# Computational Notebook: A Nanobody Against Tubulin-Specific Chaperone A

The target is tubulin-specific chaperone A from Parachela; the sequence may be one domain of it.

Target sequence: MADPRLRNLKVKTGVVKRLYREKISYEKELEKERQKLTSMRQKGEDEYRVKKQEEVVQECLMMIPNCKIRLNNSWTDLKTSVEAEPGFSNTEEYQEAKKVLNEVEPNLR

Starting nanobody, the first reference, numbered sequentially from its first residue: QVQLVESGGGLVQAEGSLRLSCLVSGDISNVYSMGWYRQAPGKQREFVARIGSDGYTYYADSVRGRFTISKDNSKKTLYLQMGSLQPEDTAVYYCRLVSDEPYWGQGTQVTVSS

A model of the two together, with the target as the first chain:
Amino acid sequence: MADPRLRNLKVKTGVVKRLYREKISYEKELEKERQKLTSMRQKGEDEYRVKKQEEVVQECLMMIPNCKIRLNNSWTDLKTSVEAEPGFSNTEEYQEAKKVLNEVEPNLR
Amino acid sequence: QVQLVESGGGLVQAEGSLRLSCLVSGDISNVYSMGWYRQAPGKQREFVARIGSDGYTYYADSVRGRFTISKDNSKKTLYLQMGSLQPEDTAVYYCRLVSDEPYWGQGTQVTVSS
């Protein structure tokens, strides 16, 4: 382990990456469950089964905003760390952190 | 080739407790979150609890305050501590890993007698 500051950049980058992919997975799950709900309504499925599927969709809807807040916080923390260490700009850790910051930024809102 | 093995199920009296374990083998570097689901006879599989990549936890309303999800990354193990068990909690409990492809365990039976 070379420099603790580089290790911190690597760890924080990993946190942002995992939260970003987690958010995408919940969004894909939500889209799938909404399509299932629409199909069930079009087929006239039993009202109890439709209500059960509505609850599944609602659970997905709850997870996304929470994940988004946690992603935003982790992104901001990584950004602050990158801006504090311009001297590491030639390191792989710094370059990967910058890449991840840029990739994730459009999905913060 | 990720494999999930649940354990810790069994028969317990109402108001009792159980701790379920899910041992994960294989490469988990792409796992974004982990969760527990359950399926009672004749019913659809339902969400119980999920733990995110950063440790944040989500619970179904029916188990909130009674169940606790946790993980130990060093042991590659997901846990579900179940307290104040009721007959309605009787089901096969499944471990799930959320990644690019979903992984499910084979399930462990929990039976709560009144």

The structures and binding effects in these notes were all computed from structure-based predictions; none was measured.

## Round 1: G52Y

The first swap replaced the glycine at position 52, in the binder's CDR2, with tyrosine. G52 had no side chain to offer and only grazed the target's E22 and Y26.

The variant ranked far worse, and the starting design remained the reference. The model could not place Y52 reliably, so its contacts can't be read. A likely reason is size: a large ring had to fit where there had been almost nothing.

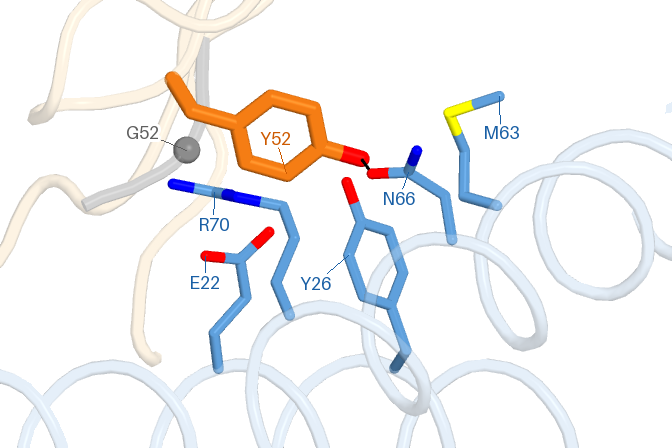
Close-up of G52Y, with the old side chain gray, the new one orange and the target's E22, Y26, M63, N66 and R70 in blue. Each close-up shows one of several predicted models, with close polar atoms joined by dashes; only those that persist from model to model count as bonds in the text.

## Round 2: S33N and S53A

Two swaps came together. In CDR1, S33N enlarged a small polar residue that brushed the target's E22 and Y26. In CDR2, S53A removed the hydroxyl from a serine that lay against R18 and hydrogen-bonded to E22 through both its backbone and its side chain.

This pair ranked far worse than the reference, which was kept. No dependable pose came back for either new residue. Alanine cannot make the side-chain hydrogen bond to E22, which may have contributed, but the round cannot separate that loss from the effect of N33.

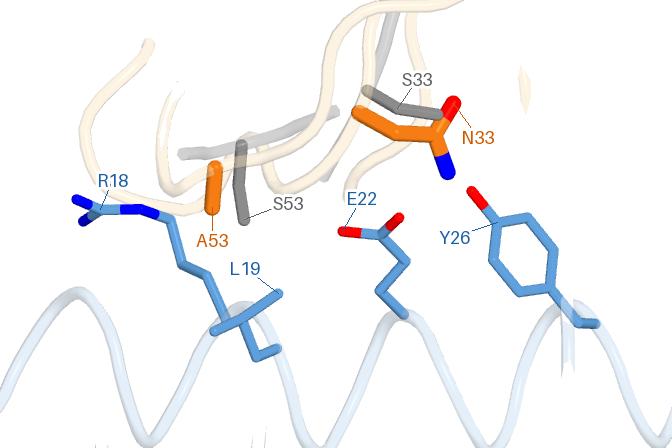
Close-up of S53A and S33N, with the target's R18, L19, E22 and Y26 drawn.

## Round 3: Y32A and S53D

Y32A cut back a CDR1 tyrosine that had rested against the target's R21 and E22. Alongside it, S53D put an acid at the CDR2 position that contacted R18 and hydrogen-bonded to E22.

Again the result ranked far worse, and the reference did not change. The interface around both residues was too uncertain to interpret. Two plausible costs were present at once: a lost aromatic surface at 32, and a negative charge at 53 close to the acidic E22. The data do not say which mattered more.

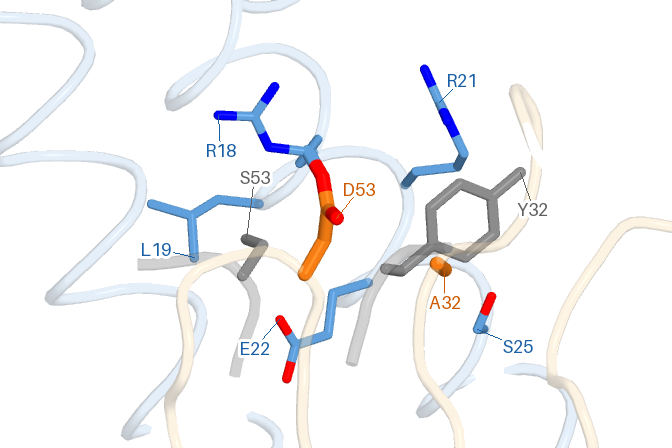
Close-up of Y32A and S53D, with the target's R18, L19, R21, E22 and S25 drawn.

## Round 4: R50V and R96Y

Both swaps replaced arginines that formed salt bridges with the target's E29. R50, in CDR2, also lay against Y26 and M63; R96, in CDR3, had the salt bridge as its one listed contact. Valine went in at 50 and tyrosine at 96.

The double variant fell far down the ranking, so the reference stood. Neither V50 nor Y96 could be positioned with confidence. The simplest inference is electrostatic: both positive partners of E29 had gone, and neither replacement carries a charge.

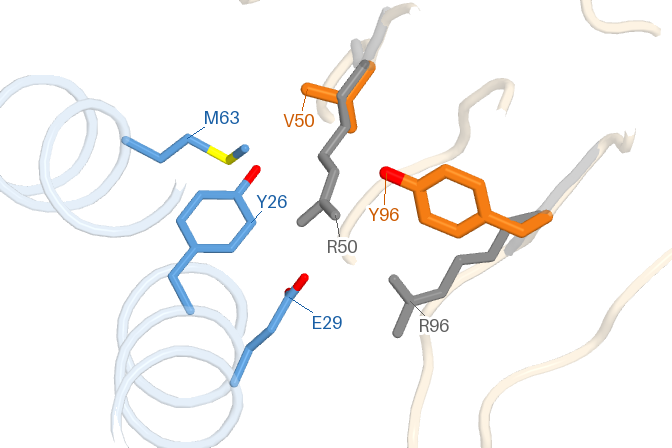
Close-up of R50V and R96Y, the variant laid onto the earlier design's pose, with the target's Y26, E29 and M63 drawn.

## Round 5: D54N

D54, in CDR2, formed a salt bridge with the target's R70 and touched L19, but its negative charge also sat close to that of E22. The swap to asparagine kept a similar size and removed the charge.

It ranked about level with the reference, which was retained. N54 hydrogen-bonded to N66 and still lay against R70. The pose shifted: Y32 gained contacts with S25 and Y26, including a hydrogen bond from its backbone to Y26, while R50 lost Y26, Y56 lost R70, and the S53 backbone lost its hydrogen bond to E22. Losing the salt bridge was perhaps offset by the new polar contact and by relief from E22.

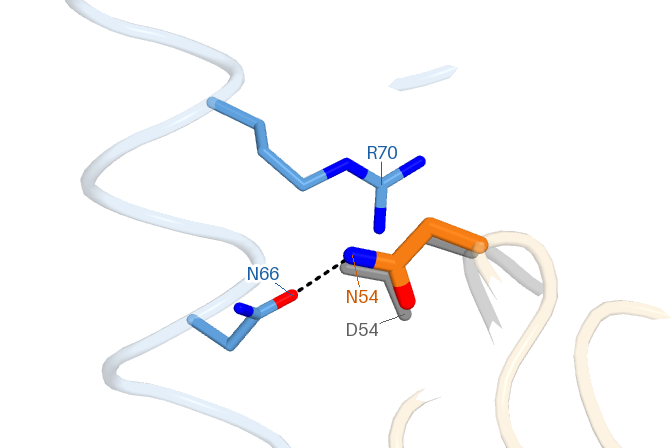
Close-up of D54N, the old binder laid onto the new pose, with the target's N66 and R70 drawn.

## Round 6: N30S

N30 sits in CDR1 and had no lasting contact with the target in the reference. Serine, smaller but still polar, took its place.

The two designs were ranked essentially equal, and the reference carried on. S30 made no consistent contact either, which fits the flat result: one small polar residue replaced another at a spot that was contributing little directly.

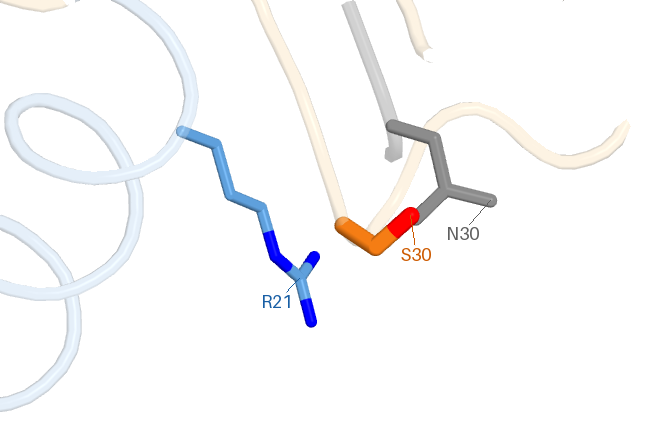
Close-up of N30S, with the target's R21 drawn.

## Round 7: R50K and V98A

R50K kept the positive charge at the CDR2 position that paired with the target's E29 and lay against Y26 and M63. V98A trimmed a CDR3 valine that made slight contact with S25.

The pair ranked far worse, leaving the reference in place. There was no reliable placement for K50 or A98. Lysine's positive charge evidently did not rescue the design, but the alanine came with it, so this round does not show that lysine alone fails at 50.

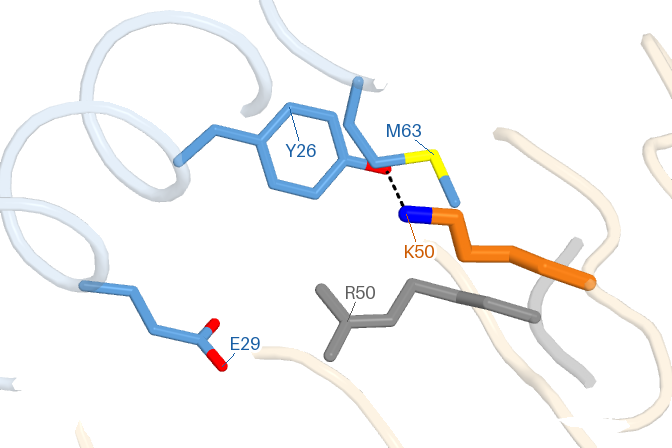
Close-up of R50K, with the target's Y26, E29 and M63 drawn.

## Round 8: R50H and D54P

Two CDR2 residues changed here. R50H altered the arginine that met the target's E29, Y26 and M63, and D54P altered the aspartate that was paired with R70 and touched L19.

The outcome ranked far worse; the reference was not replaced. The model was unsure where H50 and P54 belonged. Histidine is usually a weaker positive partner than arginine, and proline is rigid and uncharged, so either swap could plausibly have hurt. They were not tested apart.

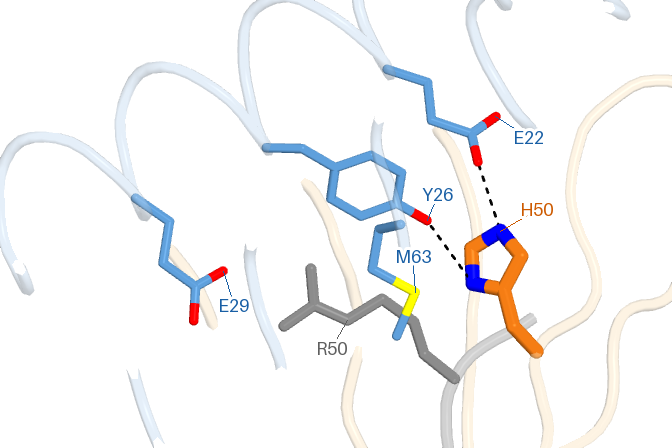
Close-up of R50H, with the target's E22, Y26, E29 and M63 drawn.

## Round 9: R96K

This swap took the CDR3 arginine alone. R96 made a salt bridge with the target's E29, and lysine carries the same charge on a different side chain.

R96K ranked about the same as the reference, which therefore stayed. K96 kept the salt bridge with E29, the likeliest reason for the small effect. The pose did move: R50 gained a salt bridge with E59 and lost Y26, while Y58 exchanged M63 for M62 and gave up its hydrogen bond to R70.

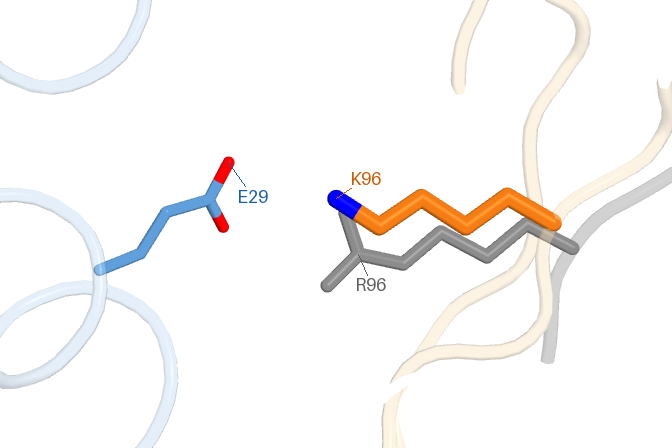
Close-up of R96K, with the target's E29 drawn.

## Round 10: Y32R and R96K

The R96K swap returned, joined by Y32R in CDR1. Y32 had lain against the target's R21 and E22, while R96 was the salt-bridge partner of E29.

Together they ranked far worse, and the reference was unchanged. Neither residue had a pose worth reading. Because R96K alone had ranked level, suspicion falls on Y32R, or on the combination. A positive charge near R21 is a plausible source of repulsion, even with E22 nearby.

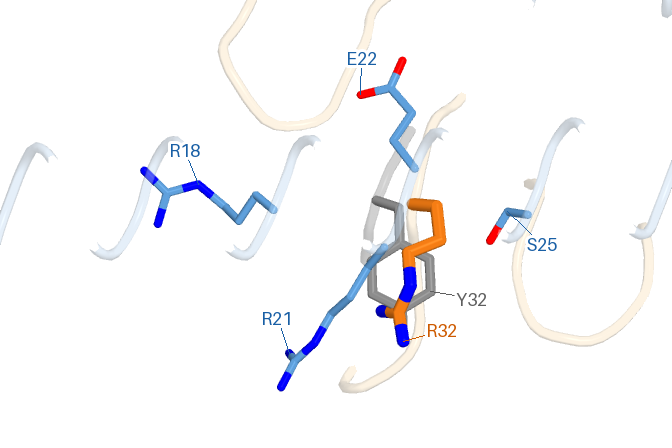
Close-up of Y32R, with the target's R18, R21, E22 and S25 drawn.

## Round 11: S33F and D54F

Phenylalanine went in at two positions. S33, in CDR1, touched the target's E22 and Y26 lightly; D54, in CDR2, held the salt bridge with R70 and contacted L19.

This version ranked far worse than the reference, which held its place. The prediction did not settle on a trustworthy arrangement for F33 or F54. Removing the charge at 54 had been tolerated with asparagine, so added bulk and lost polarity are the more likely problems, though their split between the two sites is unknown.

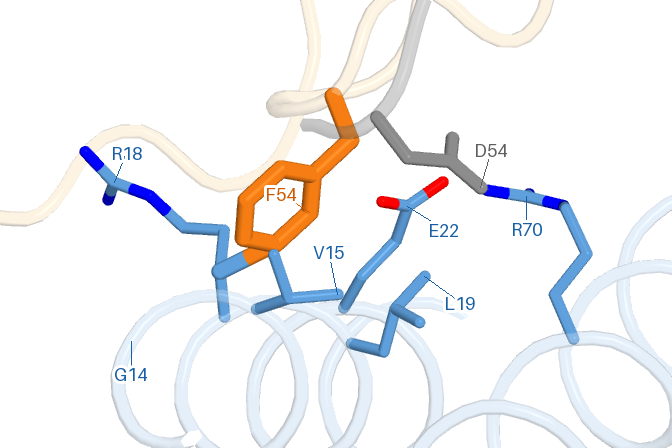
Close-up of D54F, with the target's G14, V15, R18, L19, E22 and R70 drawn.

## Round 12: R50G and Y56R

R50G stripped the side chain from the CDR2 arginine that bridged to the target's E29 and rested on Y26 and M63. Y56R replaced a CDR2 tyrosine that lay along N66 and R70.

The double swap ranked far worse, so work continued from the same reference. The new contacts could not be resolved. Glycine offers neither charge nor side-chain surface, and an arginine at 56 would bring positive charge towards R70. Either could explain the drop.

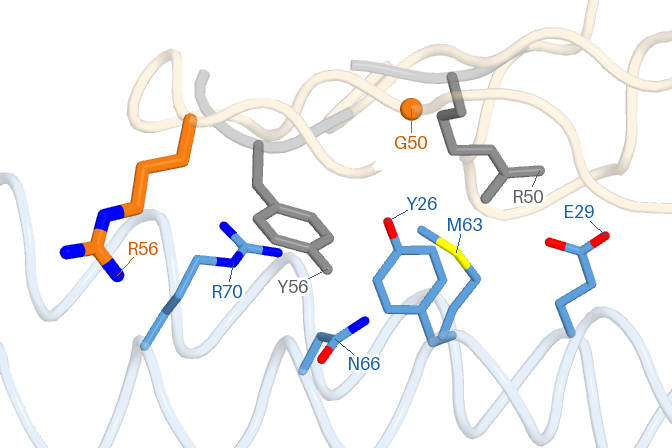
Close-up of Y56R and R50G, with the target's Y26, E29, M63, N66 and R70 drawn.

## Round 13: G52F

Position 52 in CDR2 was revisited, this time with phenylalanine. The reference glycine still made only light contact with the target's E22 and Y26.

G52F ranked far worse, and the reference was kept. F52 had no reliable pose. Phenylalanine lacks tyrosine's hydroxyl, yet it fared as badly as G52Y, which points to the bulk of the ring.

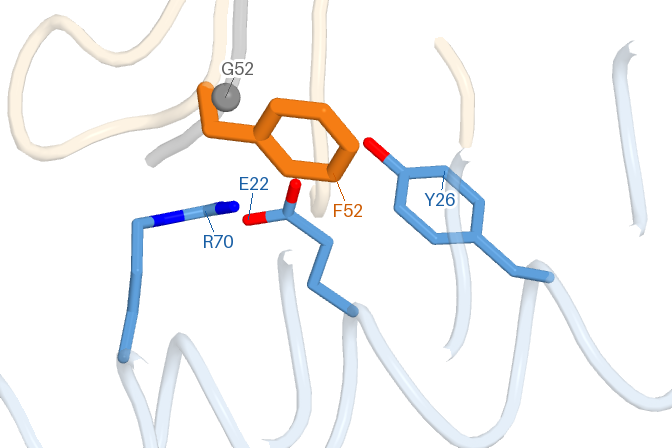
Close-up of G52F, the variant laid onto the earlier design's pose, with the target's E22, Y26 and R70 drawn.

## Round 14: G52W

Tryptophan, the largest of the aromatic residues, was then tried at the same CDR2 glycine, beside the target's E22 and Y26.

It too ranked far worse, with the reference again left standing. W52 could not be placed convincingly. Three different aromatics had now failed here singly, in keeping with a site that has little room for a large side chain.

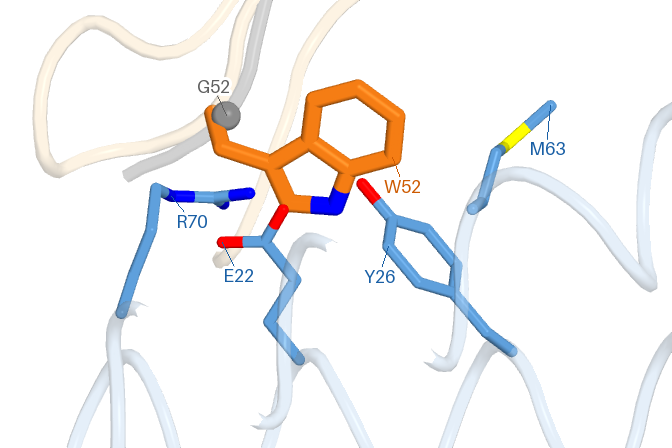
Close-up of G52W, the variant laid onto the earlier design's pose, with the target's E22, Y26, M63 and R70 drawn.

## Round 15: Y32F and P102V

Y32F removed the hydroxyl from the CDR1 tyrosine that lay against the target's R21 and E22. P102V changed a CDR3 proline with no consistent target contact.

The pair ranked better and became the new reference. F32 now reached S25 and Y26 as well as R21 and E22, and its backbone hydrogen-bonded to Y26. V102 still touched nothing steadily. As the pose shifted, N30 gained a hydrogen bond to R21, Y37 one to E59, and Q44 a contact with R49; R50 lost Y26, the S53 backbone lost its bond to E22, and D54 moved clear of E22's like charge. The wider contact of a less polar ring may have helped, but the swaps were not separated.

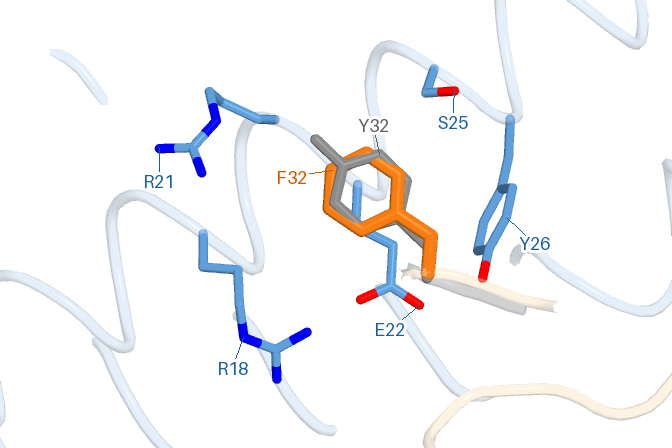
Close-up of Y32F, the old binder laid onto the new pose, with the target's R18, R21, E22, S25 and Y26 drawn.

## Round 16: G52S and S99I

In the new reference, G52 in CDR2 skimmed the target's M63, and S99 in CDR3 lightly touched S25. The swaps were to serine at 52 and isoleucine at 99.

The result ranked far worse, so the round 15 design stayed as reference. S52 and I99 made the same slight contacts as the residues they replaced. Nothing in those contacts accounts for so large a drop, and the round cannot assign it to either swap.

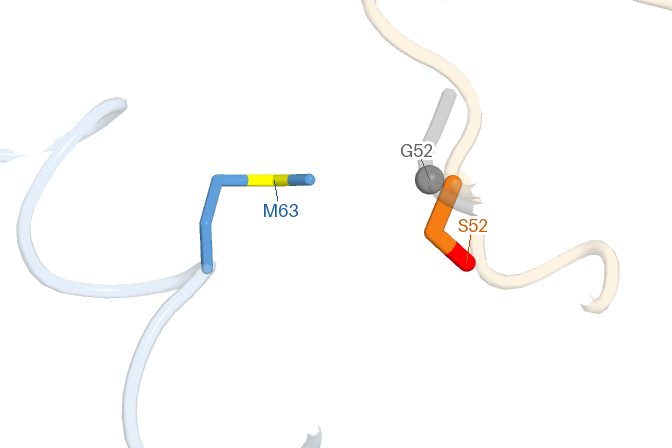
Close-up of G52S, with the target's M63 drawn.

## Round 17: S53T

S53, in CDR2, hydrogen-bonded to the target's E22 and R70 in the current reference. Threonine keeps the hydroxyl and adds a methyl group.

S53T ranked worse, and the reference was unchanged. T53 made only faint contact with R18, E22 and R70, and the hydrogen bonds were gone; a new one from the S29 backbone to R18 did not make up for them. The extra methyl probably disturbed a close polar fit.

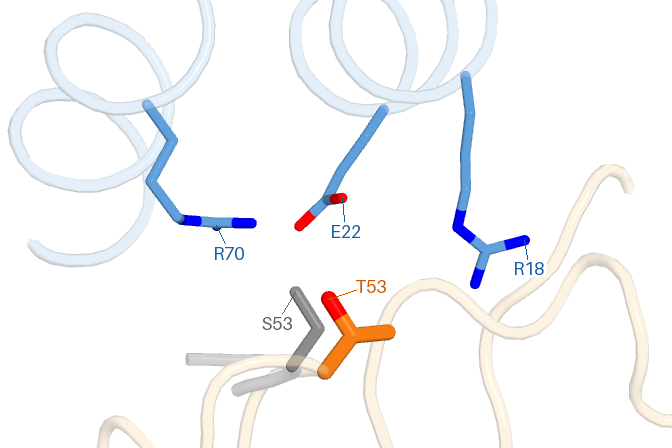
Close-up of S53T, with the target's R18, E22 and R70 drawn.

## Round 18: Y58I

Y58, in CDR2, lay against the target's E59, M62 and M63, and its side chain hydrogen-bonded to the backbone of M62. Isoleucine is smaller, aliphatic and unable to make that bond.

Y58I ranked better and became the reference. I58 kept its contacts with M62 and M63, but those with E59 and the M62 backbone were lost, as was N30's hydrogen bond to R21. A compact nonpolar side chain probably suits the two methionines well enough to outweigh the lost polar contacts.

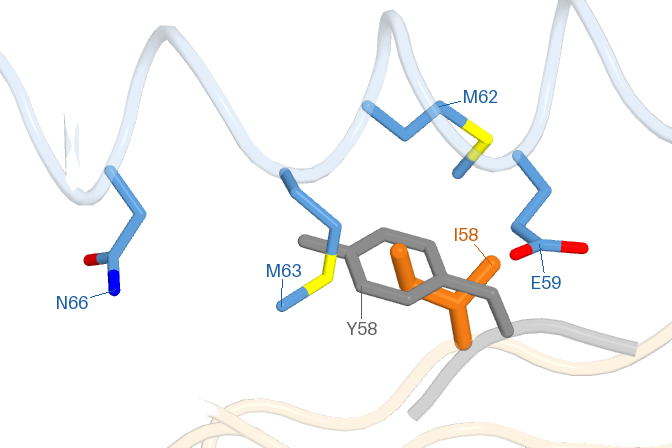
Close-up of Y58I, with the target's E59, M62, M63 and N66 drawn.

## The Final Design

The round 18 design was the overall best, carrying Y32F, P102V and Y58I. It ranked far better than the start, with moderate confidence in its predicted interface.

Final nanobody: QVQLVESGGGLVQAEGSLRLSCLVSGDISNVFSMGWYRQAPGKQREFVARIGSDGYTIYADSVRGRFTISKDNSKKTLYLQMGSLQPEDTAVYYCRLVSDEVYWGQGTQVTVSS

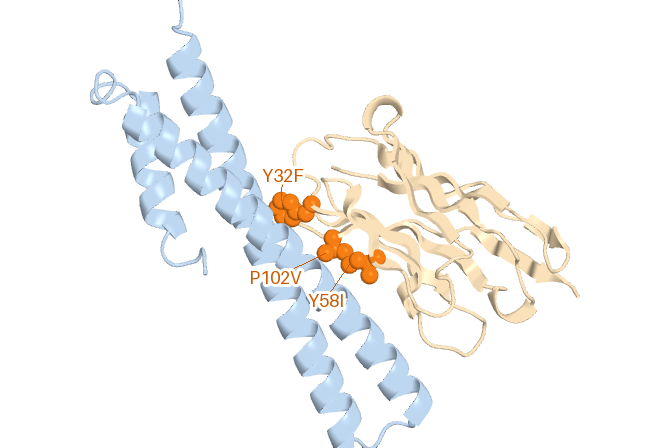
The whole final complex, with the target pale blue, the binder pale orange and the side chains that differ from the start shown as orange spheres.

## What This Target Wants from a Binder

The modelled site is a helical surface where charged residues surround a nonpolar patch, and the predictions favor a binder that answers both.

At binder position 58, they favor a compact nonpolar side chain against the target's M62 and M63; Y58I was tested alone. At 32, they favor an aromatic near R21, E22, S25 and Y26. Phenylalanine did well there, though P102V came with it, while alanine and arginine appeared only in failed pairs.

Position 96 calls for a positive charge facing E29, and arginine and lysine served about equally. Arginine is the safest choice at 50, where the final model pairs it with E29 and E59. Valine, lysine, histidine and glycine all sat in designs that ranked far worse, but each had a companion swap, so none is condemned on its own.

Position 54 accepts aspartate or asparagine, both able to engage N66 or R70; phenylalanine and proline are doubtful, having failed only in pairs. Serine is favored at 53, since even threonine ranked worse by itself. Tyrosine at 56 lies on N66, and its one replacement, arginine, was never isolated. E46, in the framework, was never varied, but its predicted salt bridge with K52 is a reason to keep it.

Above all, the predictions advise against large aromatics at 52, where tyrosine, phenylalanine and tryptophan each failed alone. Glycine is the choice to keep; serine remains unresolved because S99I accompanied it. The broader lesson is to match charge with opposite charge, place nonpolar surface on the methionines, and avoid bulk where the binder passes close to the target.